# Antibody Fv designs against a bacterial IS3/IS911 family transposase

The target, an IS3/IS911 family transposase protein: MAKKLSTEEKMAIILEGLRREKSVSQICREHGISQAQYYKWRDRFLEGAKEGLENGKKSRVKQLEEKIEELQKVIGKQTIVIETLKKTVVHPGNGK

The starting Fv, numbered sequentially along each chain: VH: EVQLQQSGAELVRPGASVKLSCKASGYIFLLAWMHWVKQTPVHGLEWIGAILSFINRIVYNQKFKGKATLTADISSTTAYMELRSLTSEDSAVYFCISEDLLTYGDYWGQGTTLTVSS VL: DIVMTQSPSSLAVSAGEKVTLSCKSSQSLQYDDPKYSSLAWYQQKPGLSPTLLIYWATTRASGVPDRFTGSGSGTDFTLTITSVQAEDLAVYYCKQYHDGITFGGGTKLEIK

Predicted complex (target, then binder):
Amino acid sequence: MAKKLSTEEKMAIILEGLRREKSVSQICREHGISQAQYYKWRDRFLEGAKEGLENGKKSRVKQLEEKIEELQKVIGKQTIVIETLKKTVVHPGNGK
Amino acid sequence: EVQLQQSGAELVRPGASVKLSCKASGYIFLLAWMHWVKQTPVHGLEWIGAILSFINRIVYNQKFKGKATLTADISSTTAYMELRSLTSEDSAVYFCISEDLLTYGDYWGQGTTLTVSS
Amino acid sequence: DIVMTQSPSSLAVSAGEKVTLSCKSSQSLQYDDPKYSSLAWYQQKPGLSPTLLIYWATTRASGVPDRFTGSGSGTDFTLTITSVQAEDLAVYYCKQYHDGITFGGGTKLEIK
């Protein structure tokens, strides 16, 4: 896609498609996007909605960050065990 | 596993109304369209409409506007279809169908037979 | 409304044979990529509810055997069963979901 769409513009397009007043094909044509782009954005949006509706669970990254912080407080000073855990566990694929 | 349990067979008189139910489990109720379809030997499968509770959206086939009313109860994960002013033309098997927006799959209930007889 | 026409209305074949079922739409079900054509195939065995076989014209639904293949684009779609088995006795429906939702009239498949 040559144009860059904001998060708000993508959300509006996804919601337009979910309402089913127009076909997905018509929406894609009107906004100058491919069906592949539309479904990629919709899948990402809905997966985020699913995650938000799941009862009380935190993201795995946030859970690991809280655990690392807790371990750091217990030690108070430096420790080889904590440095090793901090360097290898804290960066789980998030740097994509 | 996805399960759609529909209410039992109905025998009703012309002019009455009936409310059919479809109890869903095994998936996130809010993130699926619940469709209703009518099956008769004469007309085959006819789409009636659908409800998406996530955005509180109901869509009807124009043919069934005024005949069918779709609702859902999120807390019991149950969808309902009310058919009003029943005639013999409304005698059919009615299916509820969950269309999962995340997996693109759909699942059909077992069907409810409605007989409208004088 | 988009009209869906299925052919043949019925057929009977021997187990192991290849079967080709046709579904034609009155309007194109495609925009830019034929792999997102809004066409689905369903199987309804006697006394049972329909089950989804194919969506987006060519994508096999979860758990559907490899012998079921969807093909076609635009207005002409085909369901192929490459080695028909006894349990494939059913009525097969196509459905468009491009604009509204309409079903074909079905094709009844019998196994000799």

All structures were computed, and the binding outcomes are predictions drawn from them rather than measurements.

(1) VH L101I/L102T with VL D32E scored below the starting design, which remained the incumbent. In CDR-H3, L101 had packed against target L18 and L46 and hydrogen-bonded to R42 through its backbone, while L102 lay against target L46 and K50. VL D32 had engaged target S34 and Q35. The candidate could not be placed reliably, but its β-branched residues may have fitted less well than the leucines.

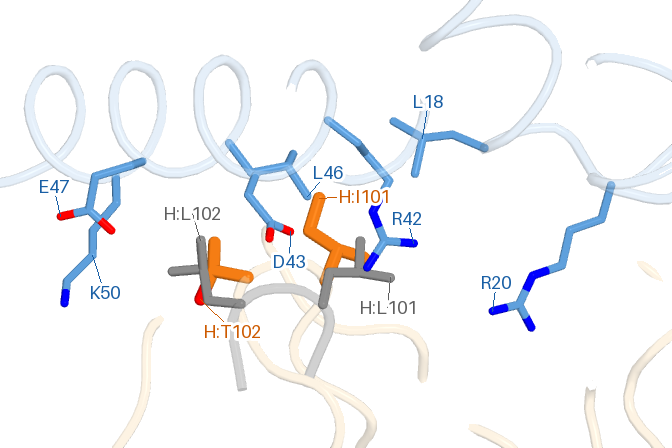
VH L101I/L102T overlaid on the earlier pose near target L18, R42, L46 and K50, with old side chains gray, new ones orange and target residues blue. Each close-up shows one of several predicted models, with close polar atoms joined by dashes; the text goes by what most predictions agree on, which may be fewer bonds.

(2) VH L30Y with VL Y31M gave a large predicted loss. VH L30 had made no persistent contact, whereas the ring of VL Y31, in CDR-L1, had covered target S25, C28, R29 and Q35. No dependable pose emerged, though a flexible methionine would plausibly cover that surface poorly.

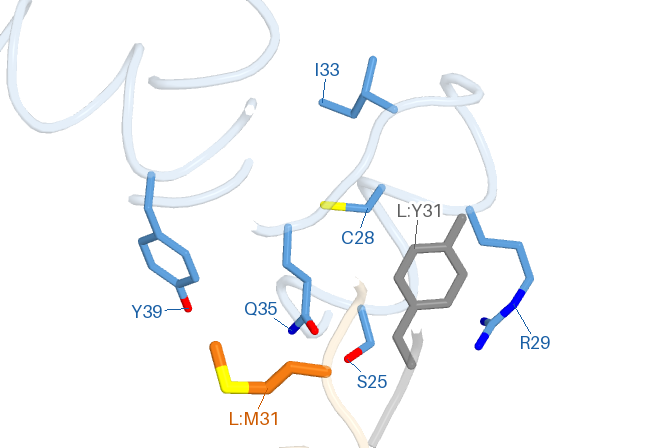
VL Y31M overlaid on the earlier pose near target S25, C28, R29 and Q35.

(3) With VH I28R and VL D32L/Y36E, the modelled interface deteriorated sharply, leaving the pose uncertain. Arginine put a positive charge where VH I28 had touched target K50. Leucine lacked the polar group of VL D32, and glutamate replaced a ring that had rested on target Q35, A36 and Y39. Any of these could have contributed.

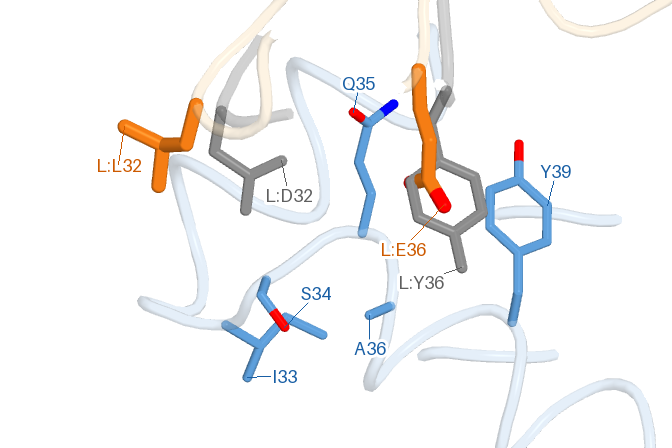
VL D32L/Y36E overlaid on the earlier pose near target S34, Q35, A36 and Y39.

(4) VH W33T/L52G scored far below the incumbent. W33, in CDR-H1, had packed against target R20, and L52, in CDR-H2, had grazed target L18. Shrinking both may have left a gap, but the model found no reliable pose to confirm it.

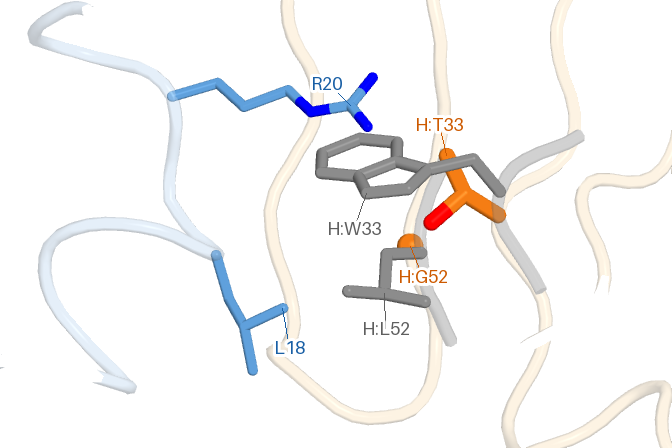
VH W33T/L52G overlaid on the earlier pose near target L18 and R20.

(5) VH I55W with VL D32Y was less likely to bind, by the model. Large rings replaced the CDR-H2 isoleucine lying against target L18 and R19 and the aspartate bonded to the backbone of target Q35. Crowding was a possible cause, although the candidate's placement was unresolved.

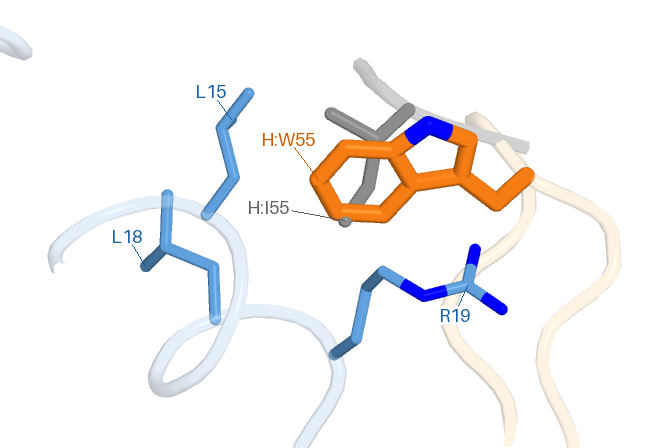
VH I55W beside target L15, L18 and R19.

(6) VH R57Q with VL H98D produced a predicted gain and became the incumbent. VH R57 had formed a salt bridge with target E21 but sat close to the like charge of target R19. Glutamine removed that charge, kept the bond to the R19 backbone and hydrogen-bonded to E21. In CDR-L3, D98 bonded to target S25, which histidine had only brushed. New packing also appeared between VH W33, V59 and L101 and target R19, R20 and R42, respectively. Reduced repulsion and the serine bond may both have helped.

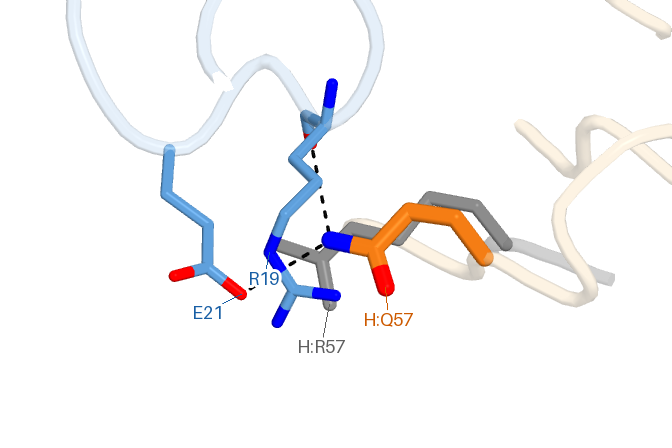
VH R57Q beside target R19 and E21.

(7) VH E99R/Y104E with VL Y31L led to a large predicted loss and no trustworthy pose. In CDR-H3, E99 had formed a salt bridge with target R20, and Y104 had packed against target Y39, R42 and D43 and hydrogen-bonded to the latter two. The edits probably set like charges against R20 and D43, besides removing the VL Y31 ring.

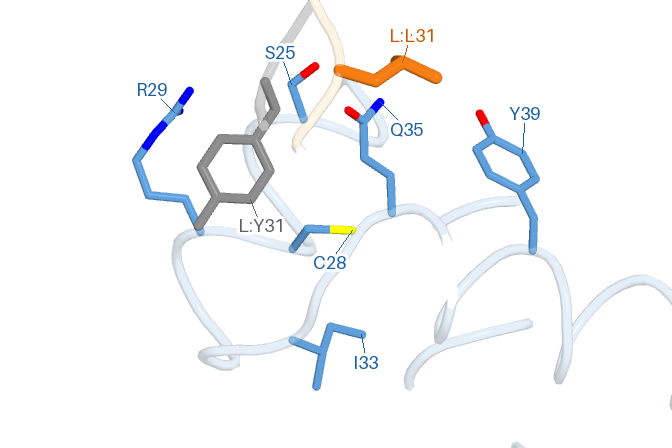
VL Y31L overlaid on the earlier pose near target S25, C28, R29 and Q35.

(8) The modelled interface deteriorated markedly with VH W33I and VL W56V/Y97Q. Isoleucine only grazed target R20, where tryptophan had packed against R19 and R20. Valine lost the contact that VL W56, in CDR-L2, had made with target Y39, and VL Q97 added only a faint touch on target R20. VH L52 took over from VH L101 against target L18. The smaller side chains apparently could not match the reach of the tryptophans.

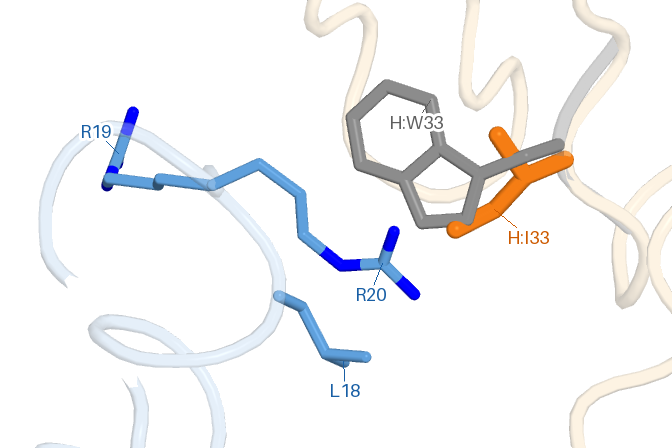
VH W33I beside target L18, R19 and R20.

(9) VH F54Y with VL Y36R scored far below the incumbent. The first edit added a hydroxyl to a ring packed against nonpolar target L18 and F45, and the second put a charge in place of the ring on target A36 and Y39. Either may have disturbed packing, but the new arrangement could not be established.

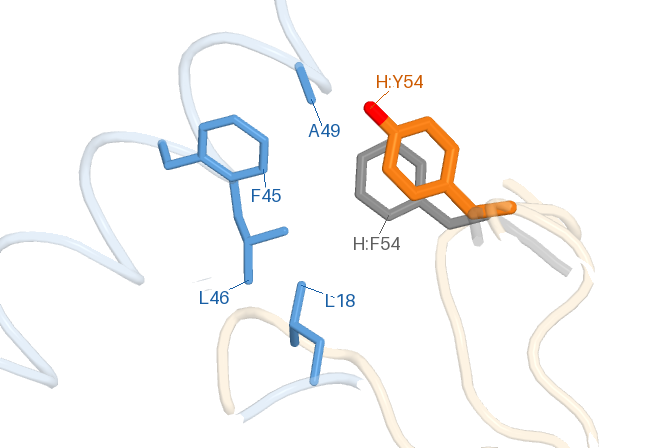
VH F54Y overlaid on the earlier pose near target L18, F45, L46 and A49.

(10) VH I55L with VL Y31M was much less likely to bind, by the model, and had no settled pose. Leucine reshaped the side chain facing target L18 and R19, while methionine again displaced the ring over target C28 and R29. The repeated loss suggested a need for VL Y31, though that edit was never tested alone.

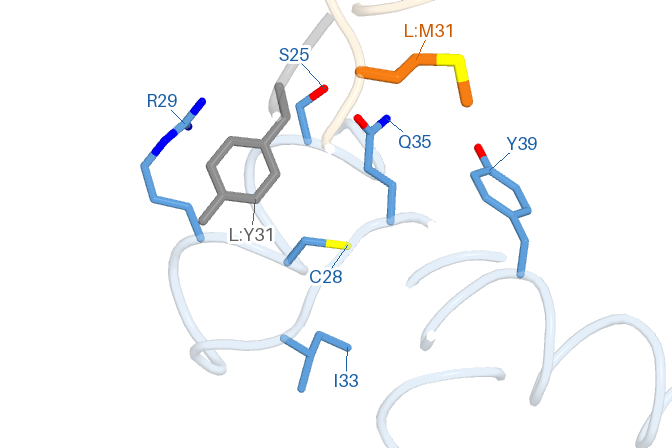
VL Y31M overlaid on the earlier pose near target S25, C28, R29 and Q35.

(11) For VH W33Q/V59E, the model predicted a loss. E59 added a salt bridge to its packing on target R20, but VH E99 lost its own bridge to that arginine, and Q33 scarcely reached it. The bond from VH Q57 to target E21 and the packing of VH L101 on target L18 also disappeared. New CDR-H1 contacts with target A49, L53 and E54 apparently did not compensate.

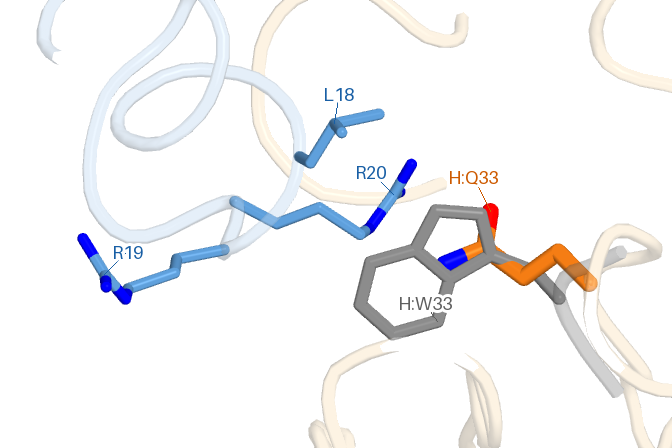
VH W33Q beside target L18, R19 and R20.

(12) VH I55Q/L102Y scored far below the incumbent. Q55 only skimmed target L15 and R19, and Y102 packed against and hydrogen-bonded to target E47 instead of lying on L46 and K50. The binder shifted, losing the contacts of VH F54, Q57 and Y104 with target F45, the R19 backbone and R42, respectively (for Y104, the packing contact). The new bond seemed a poor exchange for nonpolar fit.

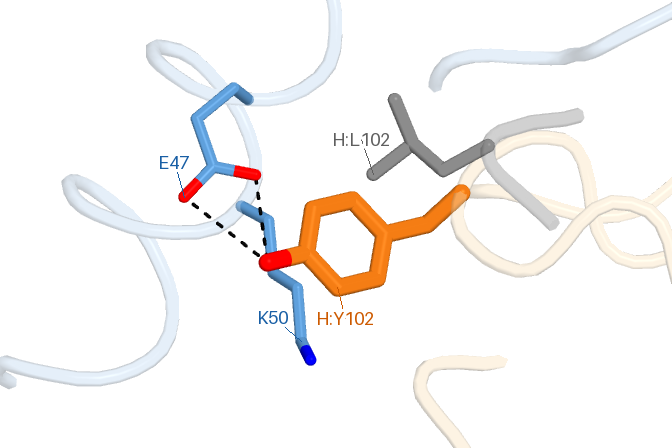
VH L102Y beside target E47 and K50, with the old binder overlaid on the new pose.

(13) A large predicted loss followed VH E99Y/L101N. Tyrosine removed the charge paired with target R20, and asparagine put a polar group where leucine had packed against target L18, R42 and L46. Both changes plausibly mattered, although no reliable pose was obtained.

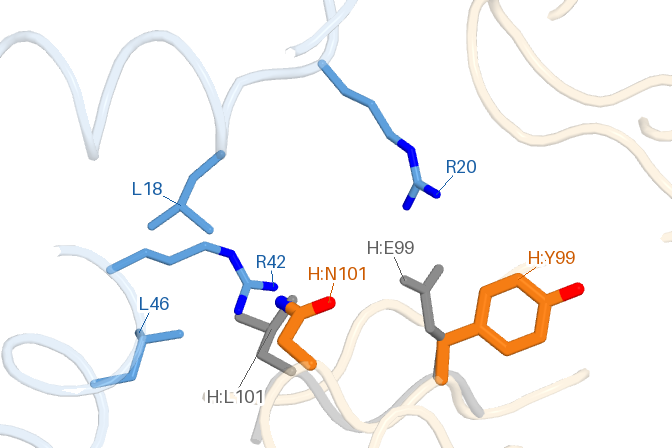
VH E99Y/L101N overlaid on the earlier pose near target L18, R20, R42 and L46.

(14) With VH W33Y and VL Q30N, the modelled interface improved, and both edits were carried forward. Tyrosine gave up packing on target R19 but kept a ring against R20 and hydrogen-bonded to the L18 backbone. VL N30 grazed target S25 and Q35 just as glutamine had. The tyrosine was therefore the likelier contributor, retaining the aromatic face that threonine, isoleucine and glutamine had lacked.

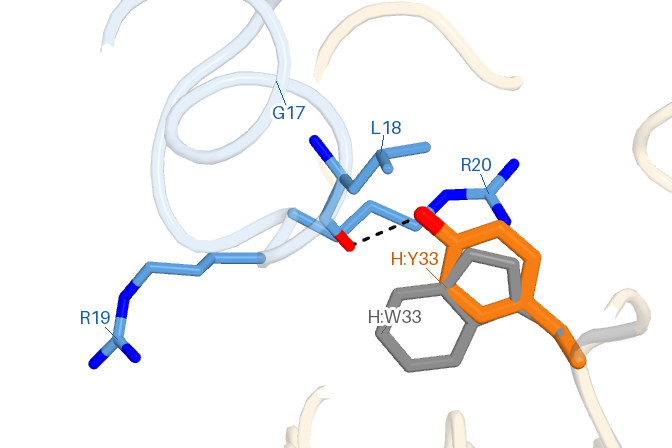
VH W33Y beside target L18, R19 and R20, with the old binder overlaid on the new pose.

(15) VH I55V with VL Y97F was far less likely to bind, by the model. The shorter valine traded packing on target L18 and R19 for glancing contacts with these residues, L15 and Q72. VL F97 lost the tyrosine's slight contact with target R20, and VH Q57 lost a hydrogen bond to target R19. Looser CDR-H2 packing may have been responsible.

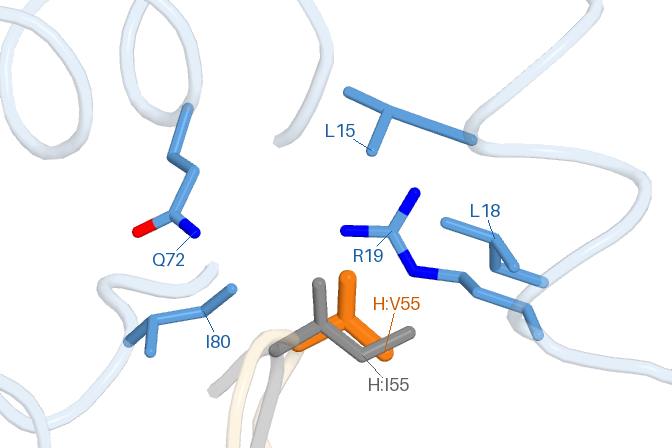
VH I55V near target L15, L18, R19 and Q72, with the old binder overlaid on the new pose.

(16) VH L52F with VL D32T scored below the incumbent. Phenylalanine packed against target L18 as leucine had, but VH L101 lost that contact, and VH L102 lost target K50 while gaining D43. Threonine gave up the aspartate's packing on target S34 and its hydrogen bonds to Q35, and neighbouring VL D33 also lost its backbone bond to Q35. Disruption of this CDR-L1 network probably contributed.

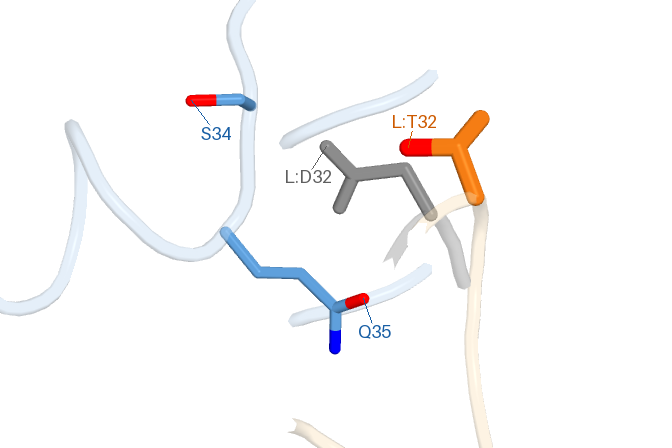
VL D32T beside target S34 and Q35.

(17) VH I28T/L30R/G105L gave a predicted gain and replaced the incumbent. In CDR-H1, R30 packed against target L53 and formed a salt bridge with E65, where leucine had made no lasting contact. T28 lost the packing on target K50 and only brushed L53, while position 105 stayed without a steady contact. The arginine offered the clearest explanation, though it was not isolated.

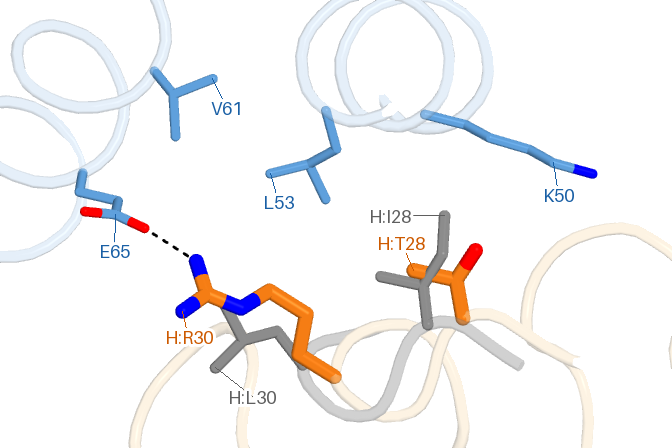
VH I28T/L30R near target K50, L53, V61 and E65.

Candidate 17 was the best overall, with a confidently modelled interface that scored far above the starting design. It carried VH I28T/L30R/W33Y/R57Q/G105L and VL Q30N/H98D.

The final sequence: VH: EVQLQQSGAELVRPGASVKLSCKASGYTFRLAYMHWVKQTPVHGLEWIGAILSFINQIVYNQKFKGKATLTADISSTTAYMELRSLTSEDSAVYFCISEDLLTYLDYWGQGTTLTVSS VL: DIVMTQSPSSLAVSAGEKVTLSCKSSQSLNYDDPKYSSLAWYQQKPGLSPTLLIYWATTRASGVPDRFTGSGSGTDFTLTITSVQAEDLAVYYCKQYDDGITFGGGTKLEIK

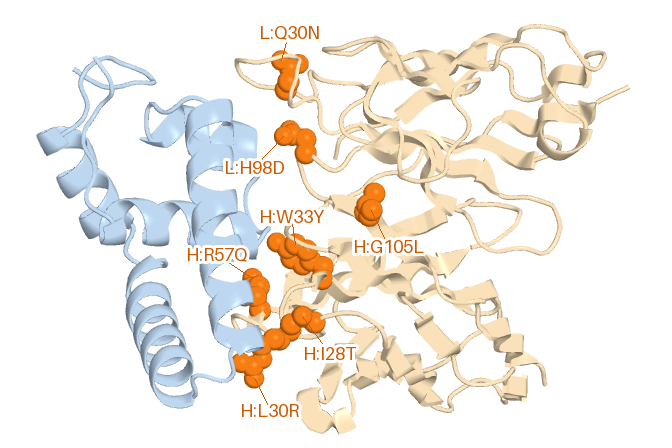
The final complex, with the target pale blue, the binder pale orange and side chains that differ from the start as orange spheres.

Because edits came in groups, preferences at single positions remained inferences. The predictions favored closely fitting nonpolar residues at VH F54, I55, L101 and L102 over the surface around target L18, F45 and L46. At target R19, R20 and E21, they favored an aromatic hydrogen-bond donor at VH 33, an acid at VH 99 and a neutral amide at VH 57. Favored designs kept VH Y104 bonded to target R42 and D43, and the rings of VL Y31, Y36 and W56 along the stretch from target S25 to Y39. Aspartates at VL 32 and 98 suited target Q35 and S25, and arginine at VH 30 extended the interface to target L53 and E65.

The predictions argued against replacing contacting rings with aliphatic or charged side chains, placing like charges together, reshaping VH I55, or adding a polar contact at the expense of existing packing.